User: The target is a DUF3127 domain-containing protein, or one domain of it, and the binder is a nanobody.

Target sequence: MKTIILRVKKCGVMTTVQSEKSENGMLNKRTLVLQELGGKYENSYVVTTLGNLATIEFAEGELVIANLRFQTREYNGQAFMDVIANEICKIKD

Starting nanobody: EVQLVESGGGLVQAGESLRLSCAASGSTGPILLMGWYRQPPGKQREGVAAIIISGKTFYAESVKGRFAISKANAKNTVYLQMNSLRPEDTAVYYCKVLEGERGYWGQGTQVTVSS

Where is the site?

Model: It lies mainly on strands, including target I5, R7, I65 and C89, and extends to loop residues I91 and K92. Numbering runs sequentially along each chain, without an antibody scheme. All structures and outcomes here are computed, not measured.

User: The first step is L32N+G103L in the nanobody. What happens?

Model: L32 in CDR1 rests against target I91 and K92, while G103 in CDR3 has no steady contact. The pair is expected to enhance affinity and becomes the running best. N32 keeps K92, L103 reaches target L37, and binder E101 gains target L63. The added hydrophobic contact may help, though neither substitution is isolated.

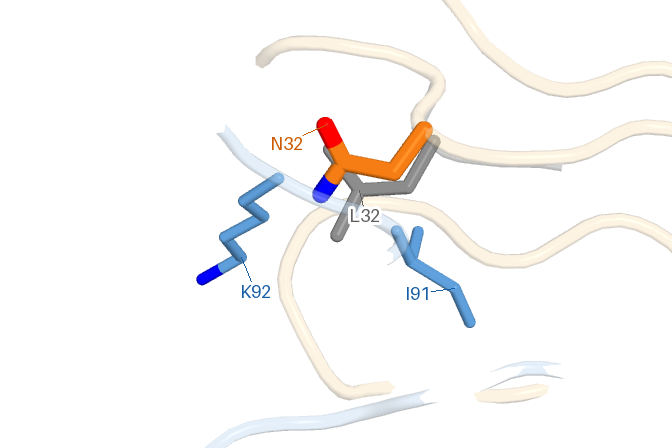
L32N beside target I91 and K92, with the old side chain gray, the new one orange and target residues blue. Each close-up shows one of several predicted models, with close polar atoms joined by dashes; only those that persist from model to model count as bonds in the text.

User: What about I31L?

Model: I31 in CDR1 has no lasting target contact. Predicted binding is essentially unchanged, so the running best stays. L31 makes none either, which probably explains the indifference.

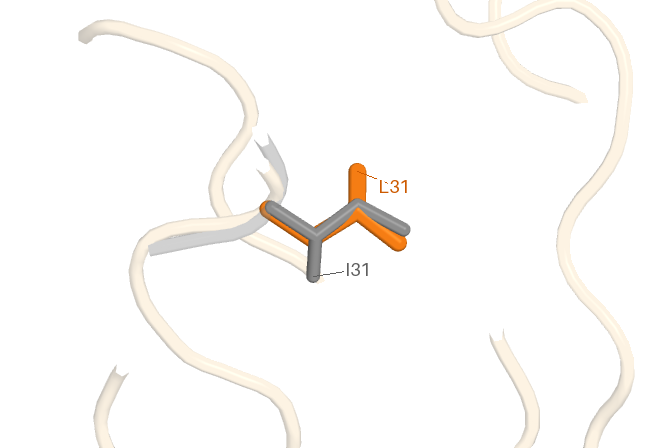
I31L, with no target residue close enough to draw.

User: And F58M+K96R?

Model: F58 in CDR2 lies against target I65, E87 and C89; K96 in CDR3 holds no steady contact. This step is predicted to boost binding, and both substitutions carry forward. M58 trades C89 for target T3, A66, N67 and I88, while R96 finds no partner. Flexible methionine may follow the strands better than a rigid ring, but the credit belongs to the pair.

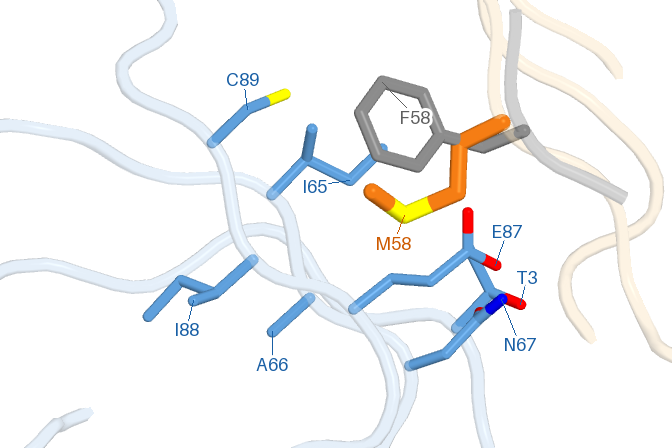
F58M among target T3, I65, A66, N67, E87, I88 and C89.

User: What does A50M do?

Model: A50 in CDR2 only grazes target I65. The substitution is expected to enhance affinity and joins the running best. M50 settles against target T3 and I65, and binder framework residue Y37 gains a hydrogen bond to the T3 backbone. The longer side chain probably fills space that alanine leaves empty.

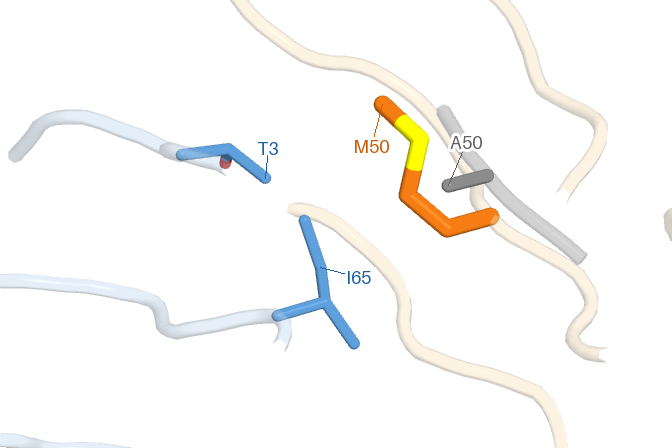
A50M with target T3 and I65.

User: How does N32L+L98I fare?

Model: N32 touches target K92, and L98 in CDR3 now meets target I91. Together the substitutions are predicted to diminish binding sharply, and neither is kept. L32 retains K92, but I98 moves to target I5. Binder Y37 loses its hydrogen bond and binder E101 its salt bridge with target R7, suggesting a shifted interface.

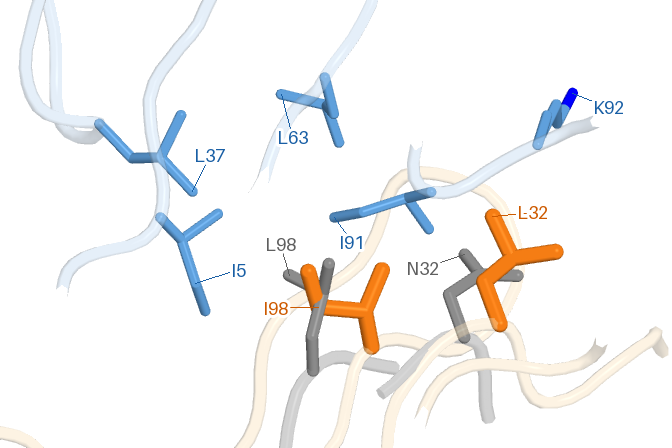
L98I and N32L with target I5, L37, L63, I91 and K92.

User: Next is I52Y+E101K.

Model: I52 in CDR2 sits against target I91; E101 in CDR3 pairs with target R7 and touches L63. The step is expected to reduce affinity greatly and is dropped. No reliable bound arrangement emerges. Lysine could repel R7, or tyrosine could crowd its neighbours.

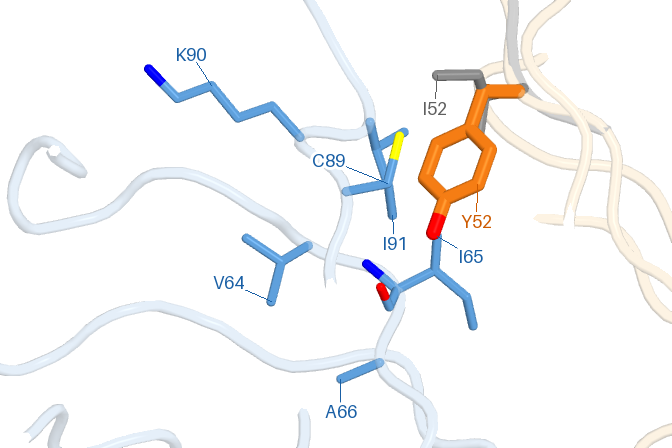
I52Y, overlaid on the earlier pose, with target V64, I65, A66, C89, K90 and I91.

User: What about I53S+L103G?

Model: I53 in CDR2 brushes target I91, and L103 covers target L37. The pair is predicted to diminish binding severely, so the running best stands. The binder's placement is uncertain. Glycine has no side chain to cover L37, a plausible cause, though S53 may contribute.

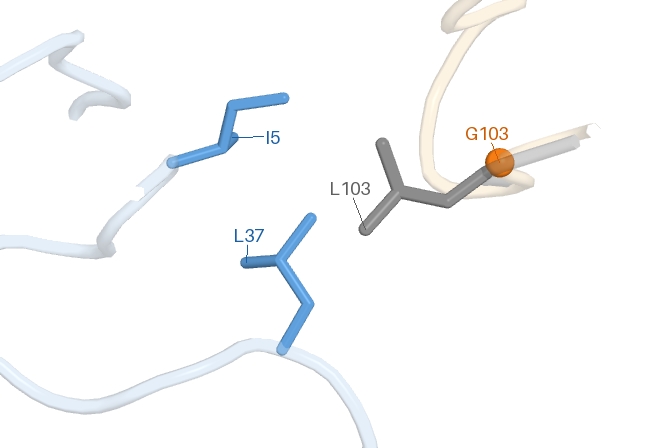
L103G, overlaid on the earlier pose, with target I5 and L37.

User: And L103V alone?

Model: This also replaces the leucine against target L37. It is expected to reduce affinity steeply and is not adopted. V103 hardly reaches L37, binder M50 and R96 gain target I5, and binder Y37 loses its hydrogen bond. Hydrophobicity alone seems insufficient without leucine's reach.

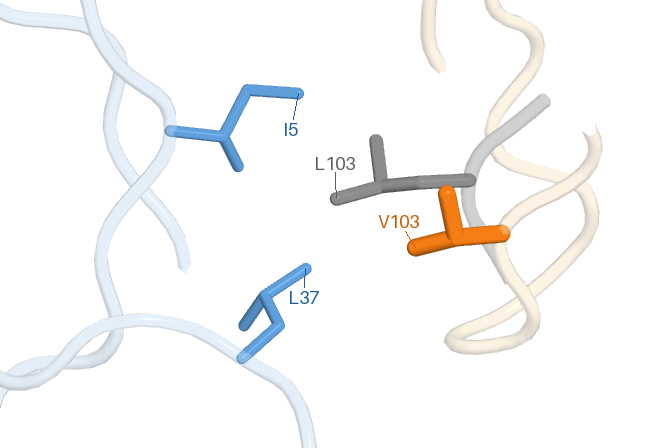
L103V with target I5 and L37.

User: What comes of Y59L+G100V?

Model: Y59 in CDR2 makes a backbone hydrogen bond with target N67, and G100 in CDR3 skims target L63. The combination is predicted to diminish binding and is set aside. L59 keeps that bond, while V100 has no steady contact. These small differences do not explain the decline.

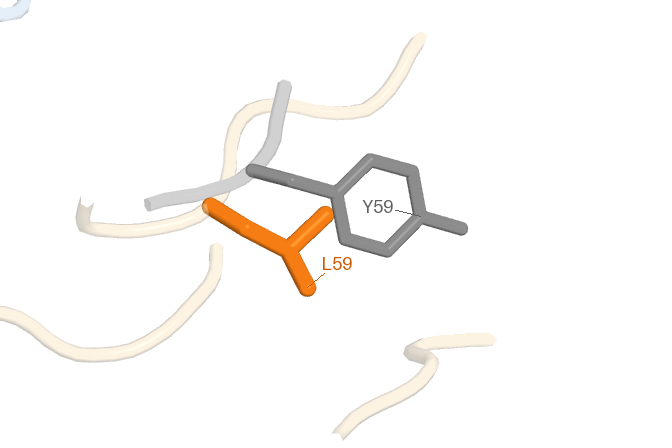
Y59L, with no target residue close enough to draw.

User: How about S54N+M58F?

Model: S54 in CDR2 lightly touches target D93; M58 spans target I65, A66, N67, E87 and I88. This step is expected to reduce affinity markedly and is discarded. N54 has no stable partner, and F58 covers only target I65, E87 and C89. Binder Y37 and Y59 lose their hydrogen bonds, perhaps because the ring seats differently on the strands.

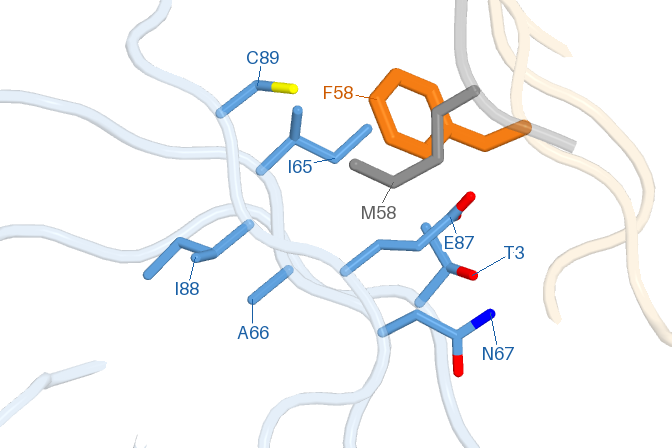
M58F with target T3, I65, A66, N67, E87, I88 and C89.

User: And N32L+M58F?

Model: N32 contacts target K92, and M58 lies across the same strands. Restoring both starting residues is predicted to diminish binding strongly, so neither returns. L32 regains target I91, but F58 touches only I65 and C89, and binder Y59 again loses its hydrogen bond. Phenylalanine is common to both reversions and is the likelier cause, though it is not isolated.

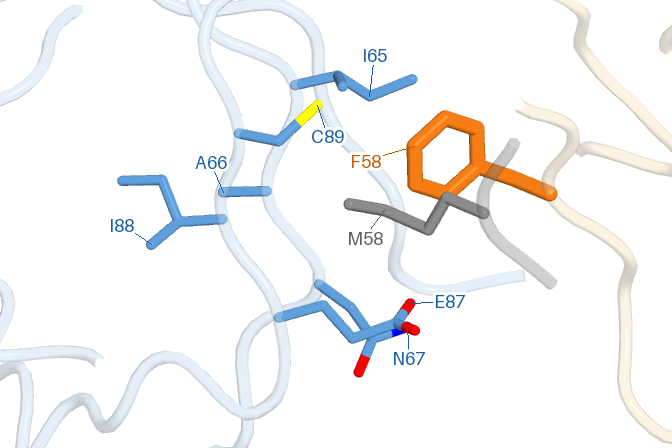
M58F with target I65, A66, N67, E87, I88 and C89.

User: What does L33F+I52E do?

Model: L33 in CDR1 nestles among target I5, I65 and I91, and I52 also touches I91. The pair is expected to reduce affinity drastically and is left behind. No dependable complex is predicted. Either extra bulk or a charge could disrupt this hydrophobic patch.

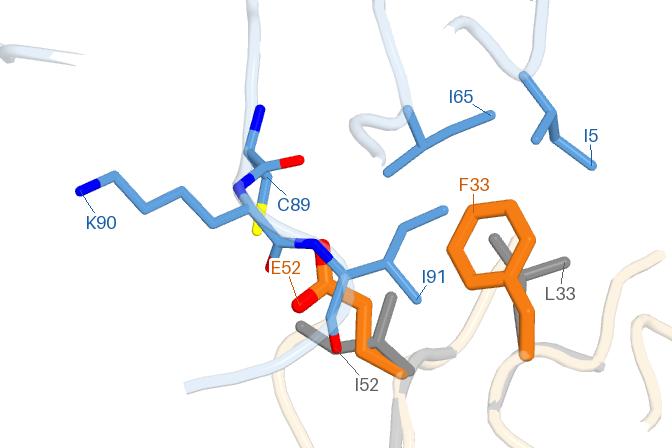
L33F and I52E, overlaid on the earlier pose, with target I5, I65, C89, K90 and I91.

User: Then I52M+L103P?

Model: I52 meets target I91, and L103 meets target L37. The step is predicted to diminish binding heavily, leaving the running best in place. The model cannot position this variant confidently. Proline may distort CDR3 and lack leucine's reach, while methionine may fit less well than isoleucine.

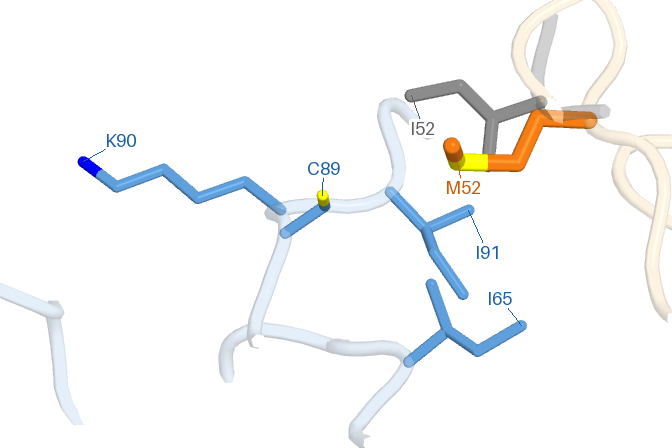
I52M with target I65, C89, K90 and I91.

User: What about L98G?

Model: L98 leans on target I91. Removing its side chain is expected to reduce affinity greatly, and leucine stays. There is no trustworthy pose to inspect, but glycine probably leaves a gap and loosens CDR3.

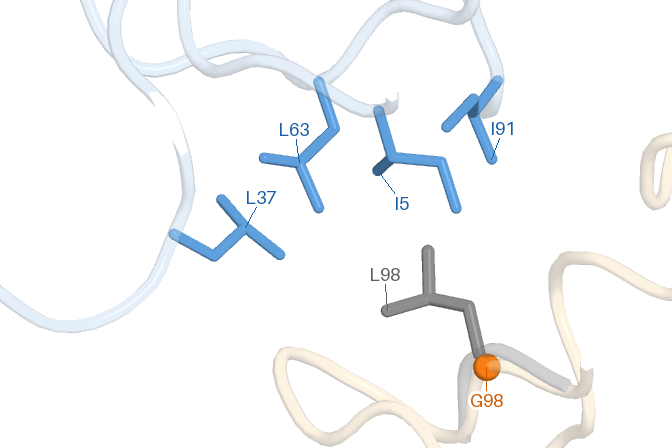
L98G, overlaid on the earlier pose, with target I5, L37, L63 and I91.

User: And N32S+R96G?

Model: N32 touches target K92, while R96 just brushes target I5. Expected affinity stays about level, and the running best is retained. S32 grazes target I91 and K92, and G96 has no steady contact. Binder Y37 loses its hydrogen bond, while binder M50 gains target I4 and I5, perhaps compensating. Neither replaced side chain appears essential.

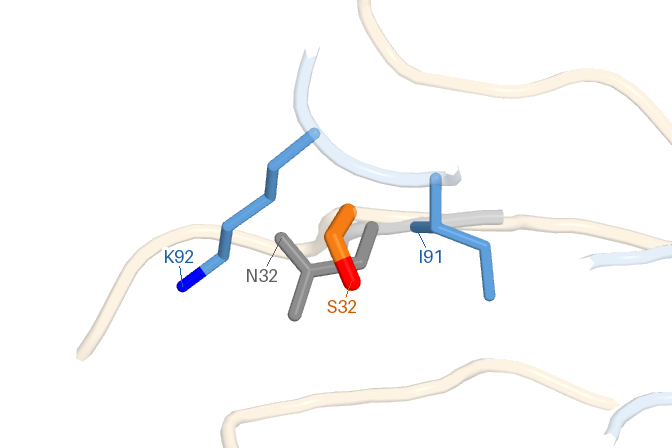
N32S with target I91 and K92.

User: How does N32T+I53P compare?

Model: N32 rests on target K92, and I53 is marginally in touch with target I91. These substitutions are predicted to diminish binding and are not kept. T32 skims both target residues, P53 skims I91, and binder L98 loses I91. Proline may reshape CDR2, though threonine's part is unresolved.

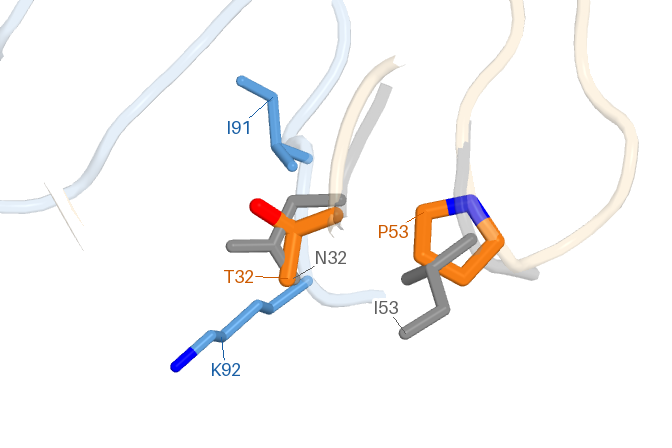
N32T and I53P with target I91 and K92.

User: What about L98I by itself?

Model: It replaces the leucine against target I91. The substitution is expected to reduce affinity sharply and is rejected. I98 again moves to target I5, binder L33 loses target I65, and binder Y37 loses its hydrogen bond. Shape seems decisive, since isoleucine is the same size but branches nearer the backbone. This could by itself account for the N32L+L98I result.

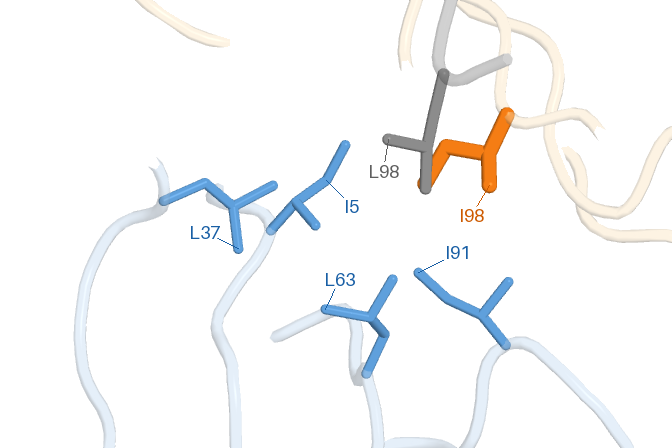
L98I with target I5, L37, L63 and I91.

User: And I52Q?

Model: I52 provides hydrophobic contact with target I91. Glutamine here is predicted to diminish binding greatly, so isoleucine remains. Q52 instead hydrogen-bonds to the backbone of target K90, and binder E101 loses target L63. The new bond apparently cannot replace isoleucine's close fit.

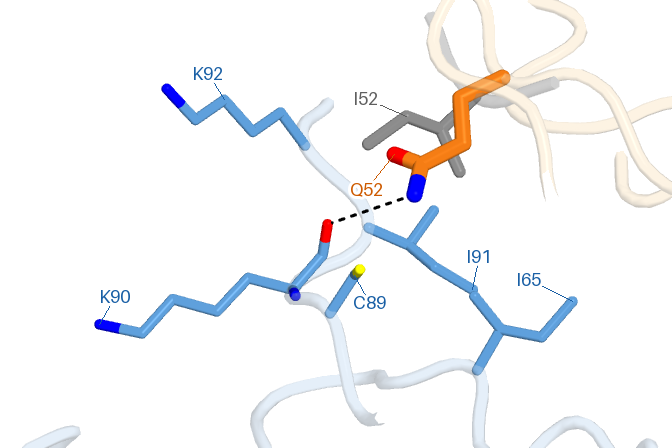
I52Q with target I65, C89, K90, I91 and K92.

User: Which design is best overall?

Model: The one carrying L32N+A50M+F58M+K96R+G103L. Its interface is confidently modelled, and the substitutions together are expected to enhance affinity greatly over the start.

Final nanobody: EVQLVESGGGLVQAGESLRLSCAASGSTGPINLMGWYRQPPGKQREGVAMIIISGKTMYAESVKGRFAISKANAKNTVYLQMNSLRPEDTAVYYCRVLEGERLYWGQGTQVTVSS

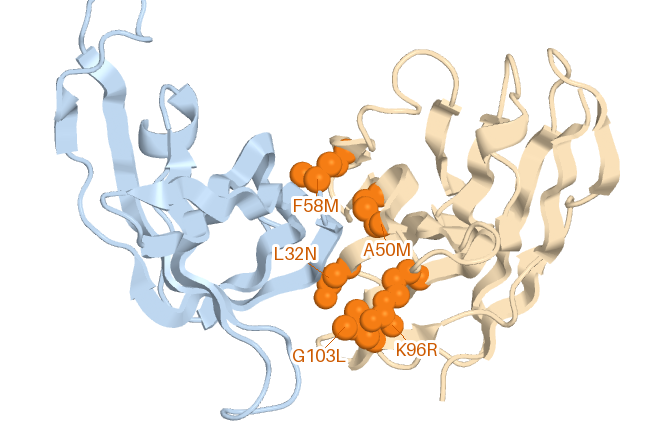
The final complex, with the target pale blue, the binder pale orange and the changed side chains as orange spheres.

User: What does this target want from a binder?

Model: The predictions favor closely fitted aliphatic side chains on its hydrophobic surface: binder L33, I52 and L98 around target I91, and binder L103 reaching target L37. They favor methionine at binder 50, against target T3 and I65, and probably at 58, across the strands. Single substitutions support the choices at 50, 52, 98 and 103.

Polar contacts complete the modelled interface. Binder E101 and K64 form salt bridges with target R7 and E87, respectively, while binder Y37 and Y59 hydrogen-bond with target T3 and N67. Binder positions 31 and 96 look tolerant, and 32 appears to accept serine.

The predictions argue against shortening binder 103, changing leucine's shape at 98, or making 52 polar. On evidence from paired substitutions only, they also discourage phenylalanine at 33 or 58 and a positive charge at 101.